# A nanobody against adenylate cyclase from Methanomicrobia

Target sequence: MIEVEIKAPAGRAELTRKLSQLGAVFEKKVWQIDSYYNAPHRDFKDTDEALRLREQGSRIYMTYKGKKLDPLSKTRKEVEVEVGDRDKMEDILISLGFKKTLDVIKERQIYHYKGAEICLDRVEELGEFVEVEAIAENQKEIGAKRDEVITILRELGVRGDLIRESYLEMLLQKQQ

Starting nanobody (both chains are numbered sequentially): EVQLVESGGGLVQAGGSLRLSCVASGITIKNRPMAWYRQPPGNERDWVATIYDVRNKYADSVKGRFTVSRDNAKNTLYLQMNSLEPEDTATYYCWDYSLEIWGQGTLVTVSS

All structures and binding changes described here are computed, and none is confirmed by measurement.

## CDR2 and the target's strands

Q: The binder's Y52 lies against the target's I33 and D103 and hydrogen-bonds to R86. Where does the Y52H variant stand relative to the template, the best design so far?

A: Behind it in predicted binding. Histidine touches and hydrogen-bonds to D103 but gives up I33 and R86, while the binder's E100 meets the target's W31. The smaller ring probably cannot span the same surface.

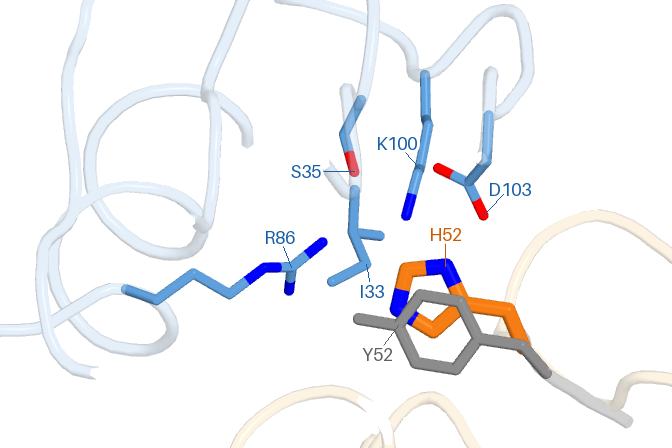
Y52H near the target's I33, R86 and D103, with the old side chain gray, the new one orange and target residues blue. Dashes in these pictures mark polar contacts in a single prediction; the text goes by what most predictions agree on, which may be fewer bonds.

Q: The binder's K57 forms a salt bridge with the target's E125 and a hydrogen bond to the backbone of D103. Does K57R improve or worsen binding?

A: It is predicted to improve it, and R57 enters the template. Arginine makes salt bridges with both D103 and E125 and rests on I105, its broad charged tip apparently suiting the gap between these acids. Elsewhere, the binder's E44, E100 and W102 gain contacts with the target's R12, G57 and W31, respectively.

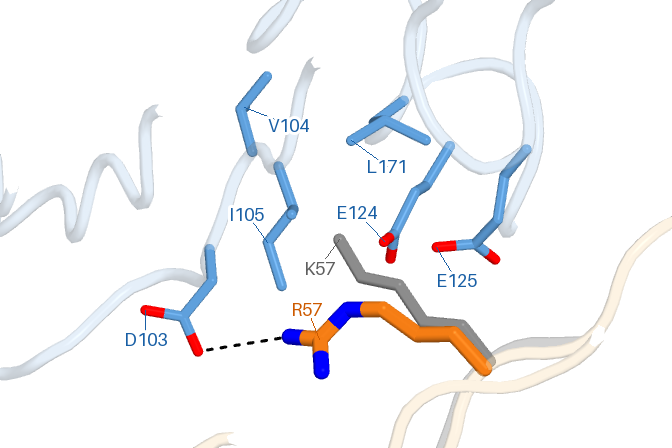
K57R among the target's D103, I105 and E125.

## CDR3

Q: The binder's S98 hydrogen-bonds to the target's E55. Does S98L compromise binding?

A: Yes, in the prediction. Leucine touches E55 but cannot hydrogen-bond to it, and a greasy side chain is probably a poor neighbor for this acid. The binder's E44 also loses its salt bridges to the target's R12 and R122, and the binder's Y37 its hydrogen bond to W31.

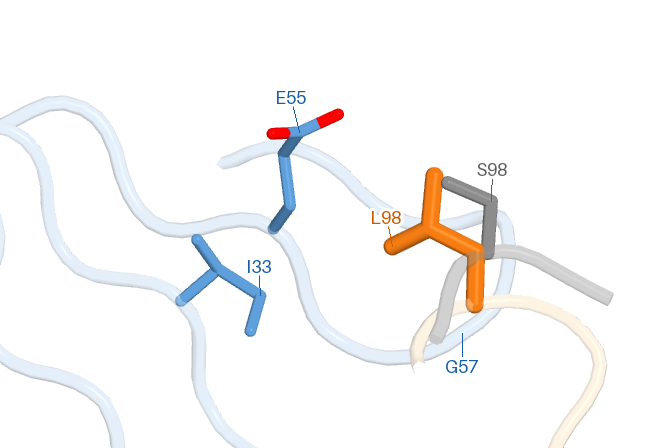
S98L beside the target's E55 and G57.

Q: The binder's Y97 covers the target's W31, I33 and I105 and hydrogen-bonds to E124. Does Y97T leave binding intact?

A: No, predicted binding is severely impaired, and the variant cannot be placed reliably on the target. Threonine has a hydroxyl but is probably too short to cover this hydrophobic patch or reach E124.

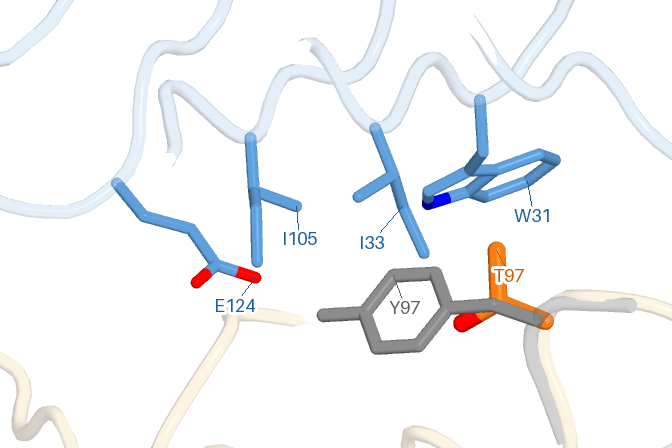
Y97T laid onto the template's pose, near the target's W31, I33, I105 and E124.

## CDR1, CDR2 and the E124–E125 loop

Q: The binder's P33, in CDR1, rests on the target's I33, while its R57 links D103 and E125 and touches I105. Is a variant with both P33Y and R57Q expected to bind less well?

A: Yes, much weaker binding is predicted, with no well-defined complex. Tyrosine may crowd the space beside I33, and neutral glutamine cannot form salt bridges. The two effects cannot be separated here.

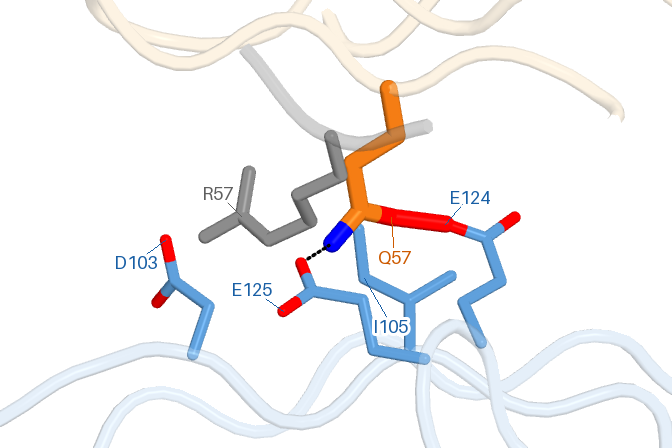
R57Q near the target's D103, I105 and E125.

Q: The binder's R55, in CDR2, forms a salt bridge with the target's E125. Where does R55S stand against the template?

A: Far behind in predicted binding, with its placement on the target uncertain. Serine has neither the reach nor the charge of arginine, so this salt bridge may matter even with R57 attending the same acid.

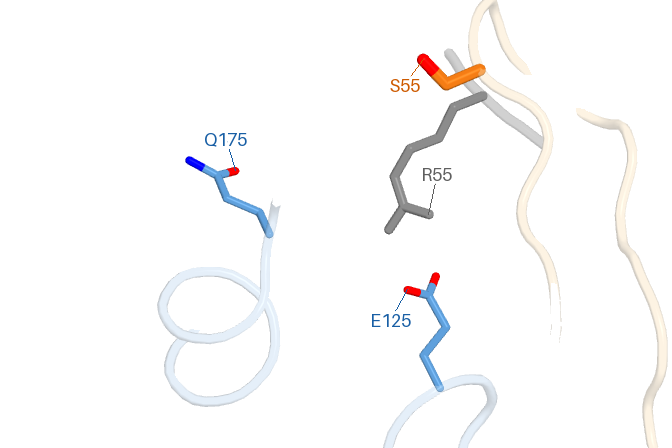
R55S near the target's E125 and Q175.

## The hydrophobic patch under CDR3

Q: The binder's Y97 lays its ring over the target's W31, I33 and I105 and its hydroxyl against E124. Is predicted binding better or worse with Y97I?

A: Much worse, by prediction, and no dependable binding arrangement emerges. Together with Y97T, this suggests that neither a short polar group nor a branched hydrophobic one can replace a long, flat ring with a polar tip.

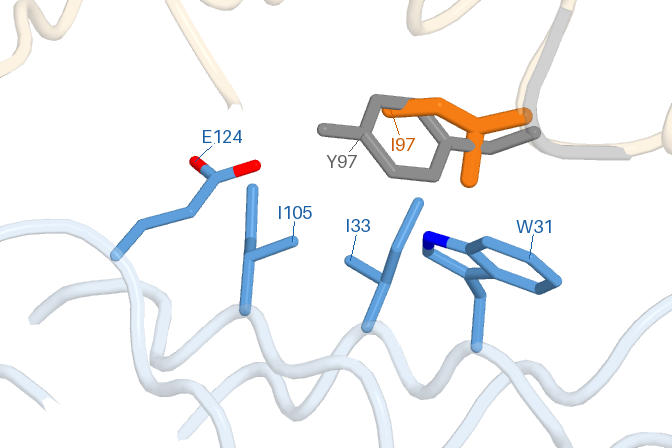
Y97I laid onto the template's pose, near the target's W31, I33, I105 and E124.

## The far end of CDR2

Q: The binder's R57 pairs with the target's D103 and E125, and its neighbor Y58 only grazes E125. Do R57N and Y58F together compromise binding?

A: Yes, heavily, in a prediction that leaves the complex ill-defined. Losing arginine's length and charge is the likelier cause, since Y58 makes so little contact, but this variant isolates neither swap.

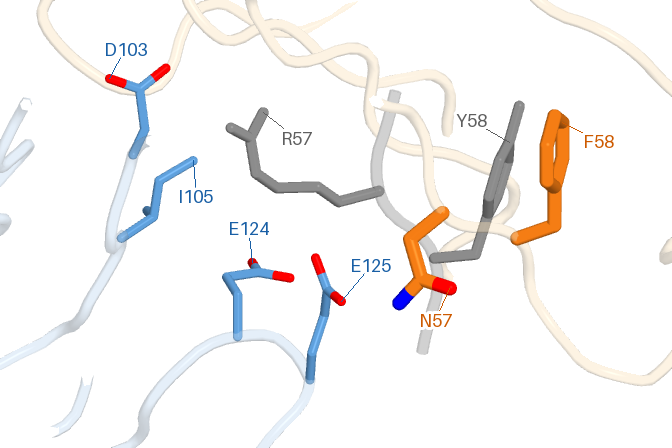
R57N and Y58F near the target's D103, I105, E124 and E125.

## The surfaces around the target's E55 and E90

Q: The binder's S98 still hydrogen-bonds to the target's E55. Does S98K leave binding intact?

A: Yes, and it is predicted to improve it, so K98 joins the template. Lysine only brushes the target's E55, G57 and S58, and these contacts do not explain the gain. A positive charge near E55 may help in a way leucine cannot. The binder's D53 also no longer sits close to the like-charged E90 of the target.

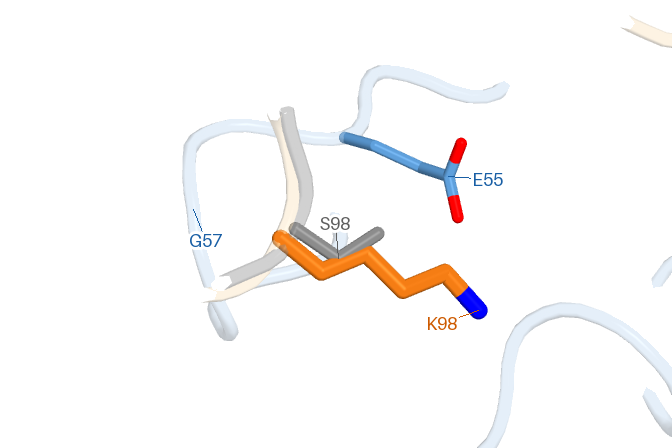
S98K beside the target's E55 and G57.

Q: The binder's D53, in CDR2, pairs with the target's K100 but lies near the acidic D103, and its K98 skims the target's E55, G57 and S58. Is a variant with both D53K and K98H predicted to bind less well?

A: No, better binding is predicted, and both swaps go into the template. K53 forms salt bridges with D87 and E90 on a target helix, despite the nearby positive R86. H98 hydrogen-bonds to E55, leans on G57 and makes a backbone-to-backbone hydrogen bond with S58. The binder's Y52 shifts from R86 and D103 to E55. Either swap, or both, could account for the gain.

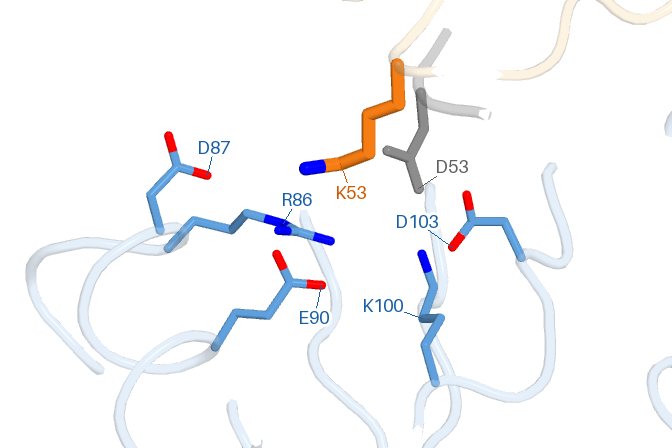
D53K among the target's R86, D87, E90, K100 and D103.

## CDR2 and CDR1 around the target's I33 and D103

Q: The binder's R57 now forms a salt bridge with the target's D103 and lies against I105 and E125. How does R57W compare with the template?

A: It falls far behind in predicted binding and has no trustworthy placement. Tryptophan is bulky and uncharged. Every variant that removes the positive charge here fares badly, suggesting that the flanking acids call for one.

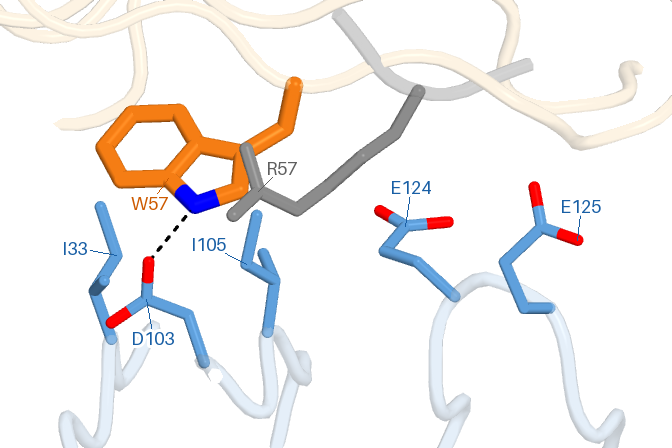
R57W near the target's D103, I105 and E125.

Q: The binder's Y52 now rests on the target's I33 and E55 and hydrogen-bonds to E55. Does Y52R help or hurt?

A: It hurts predicted binding. Arginine keeps I33, hydrogen-bonds to S35 and makes salt bridges with E55 and D103, but also comes close to the target's positive R86 and K100. Repulsion and the loss of the tyrosine ring may outweigh the new pairings.

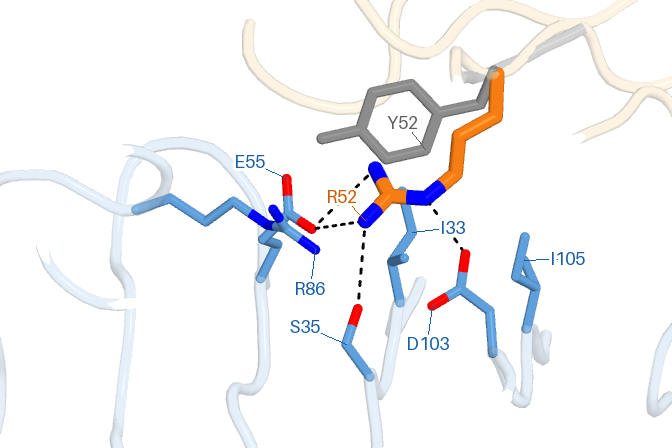
Y52R among the target's I33, S35, E55, R86 and D103.

Q: The binder's P33 sits against the target's I33. Does P33V compromise binding?

A: Yes, the predicted loss is large, and the binder's position becomes uncertain. Valine is also small and nonpolar, so the contact alone does not explain this. Proline may hold the backbone in a shape that neither valine nor tyrosine preserves.

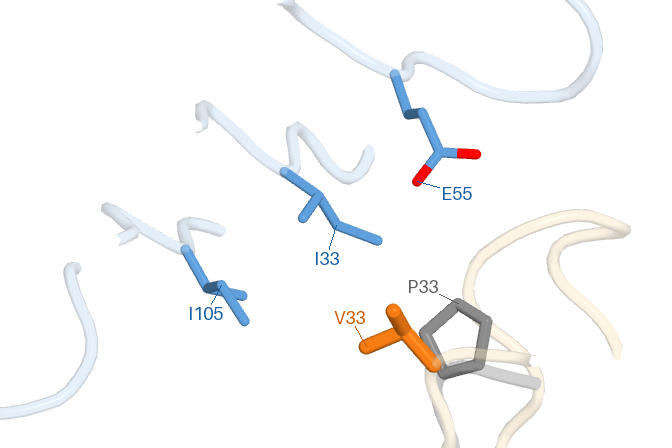
P33V near the target's I33, E55 and I105.

## Along CDR2

Q: The binder's K53 pairs with the target's D87 and E90, close to R86. Does binding survive K53I?

A: No, it is predicted to suffer greatly, and no convincing complex forms. Isoleucine offers nothing to the helix's acids, which probably explains the drop. This supports lysine here, though it does not show which swap drives the earlier paired gain.

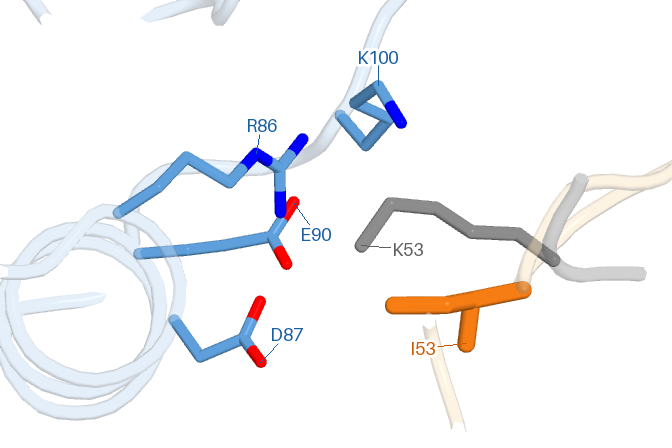
K53I near the target's R86, D87 and E90.

Q: The binder's Y58 makes only glancing contact with the target's E125. Is the Y58I variant expected to bind less well?

A: No, comparable binding is expected, and the template keeps Y58. Isoleucine makes no lasting contact with the target, so the position seems peripheral. That strengthens the suspicion that R57N causes the drop seen with R57N and Y58F.

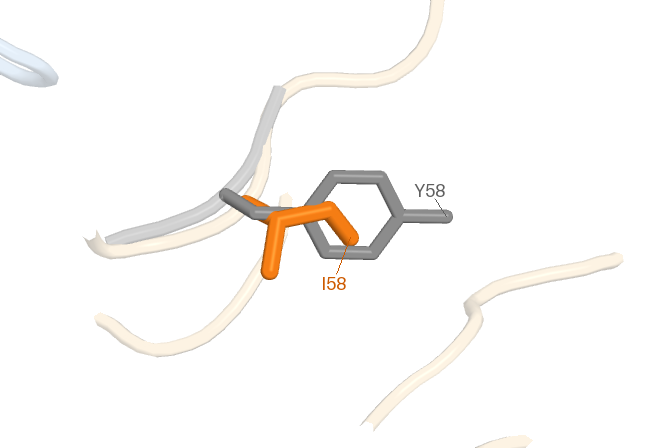
Y58I, with no target residue close enough to be drawn.

Q: The binder's Y52 touches the target's I33 and hydrogen-bonds to E55. Where does Y52F stand?

A: Behind the template in predicted binding. Phenylalanine keeps I33 and touches D103, but without a hydroxyl it loses the bond to E55. With histidine and arginine also falling short, the site seems to favor tyrosine's particular combination of ring, reach and neutral polar tip.

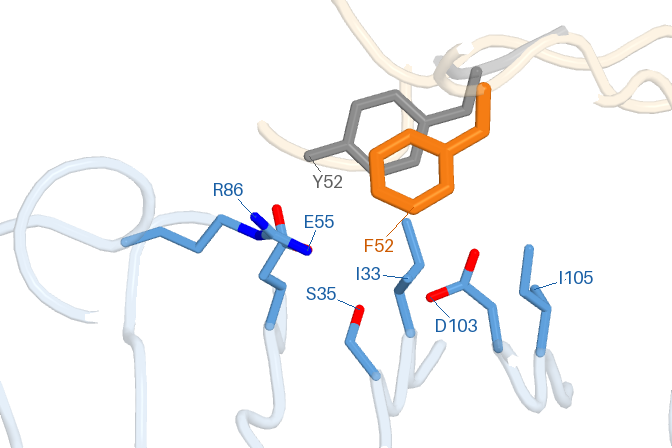
Y52F near the target's I33, E55 and D103.

Q: The binder's T50 hydrogen-bonds to the target's E124. Does T50H improve or worsen binding?

A: It worsens it in the prediction. Histidine keeps the bond and adds contact with I105, and the binder's Y52 regains its bond to R86. However, the binder's R55 loses its salt bridge to E125, and its R57 lets go of D103 and I105. The larger side chain probably displaces these neighbors.

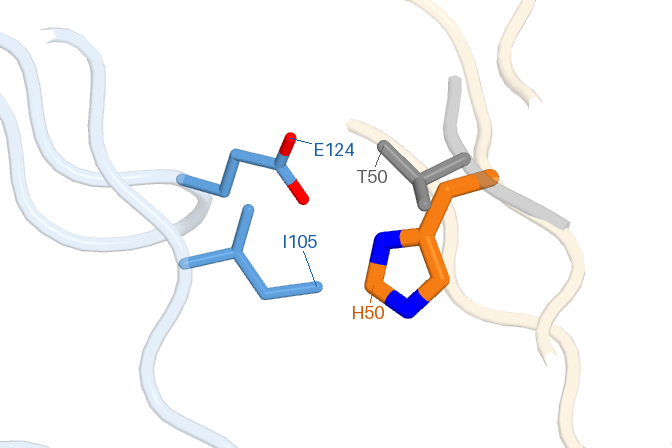
T50H beside the target's I105 and E124.

Q: With the binder's T50 still bonded to the target's E124, does T50K leave binding intact?

A: No, predicted binding drops sharply, and the model cannot settle on a placement. Although lysine complements the acid's charge, it is probably, like histidine, too large for the space.

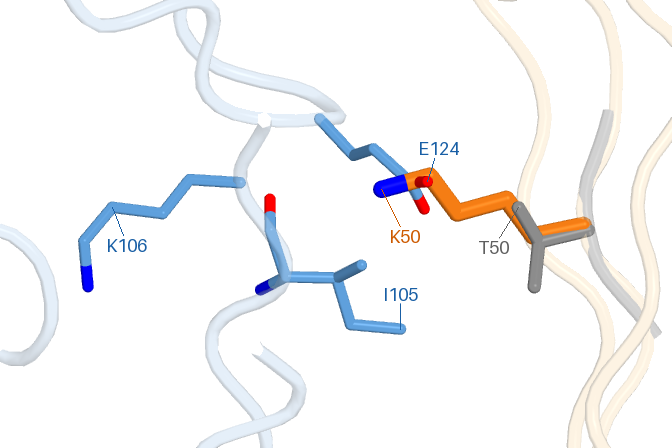
T50K laid onto the template's pose, near the target's I105, K106 and E124.

## What the target wants from a binder

The best design carries D53K, K57R and S98H. It has a confidently modelled interface and is predicted to bind far better than the starting nanobody.

Its sequence: EVQLVESGGGLVQAGGSLRLSCVASGITIKNRPMAWYRQPPGNERDWVATIYKVRNRYADSVKGRFTVSRDNAKNTLYLQMNSLEPEDTATYYCWDYHLEIWGQGTLVTVSS

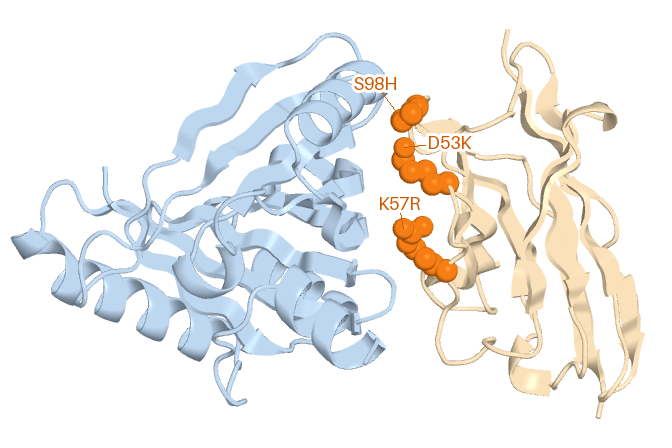
The whole final complex, with the target pale blue, the binder pale orange and the side chains that differ from the start as orange spheres.

The predictions favor long, positive side chains where CDR2 meets the target's acids: K53 for D87 and E90, R55 for E125, and R57 between D103 and E125. They also favor tyrosine at binder position 97, covering W31, I33 and I105 while bonding to E124, and at 52, touching I33 while bonding to E55.

The binder's P33 is best kept, as is the small, polar T50. Position 98 appears to suit a polar or basic residue near the target's E55, though histidine is tested only alongside D53K. Position 58 tolerates isoleucine. The framework, never varied here, adds modelled contacts, including the binder's W47 against the E124–E125 loop and its E44, D46 and D60 paired with basic target residues.

The predictions argue against removing CDR2's positive charges, replacing either key tyrosine or putting leucine at 98. They also discourage adding charge indiscriminately: arginine at 52 comes up against the target's own positive residues, and lysine at 50 seems to lack room.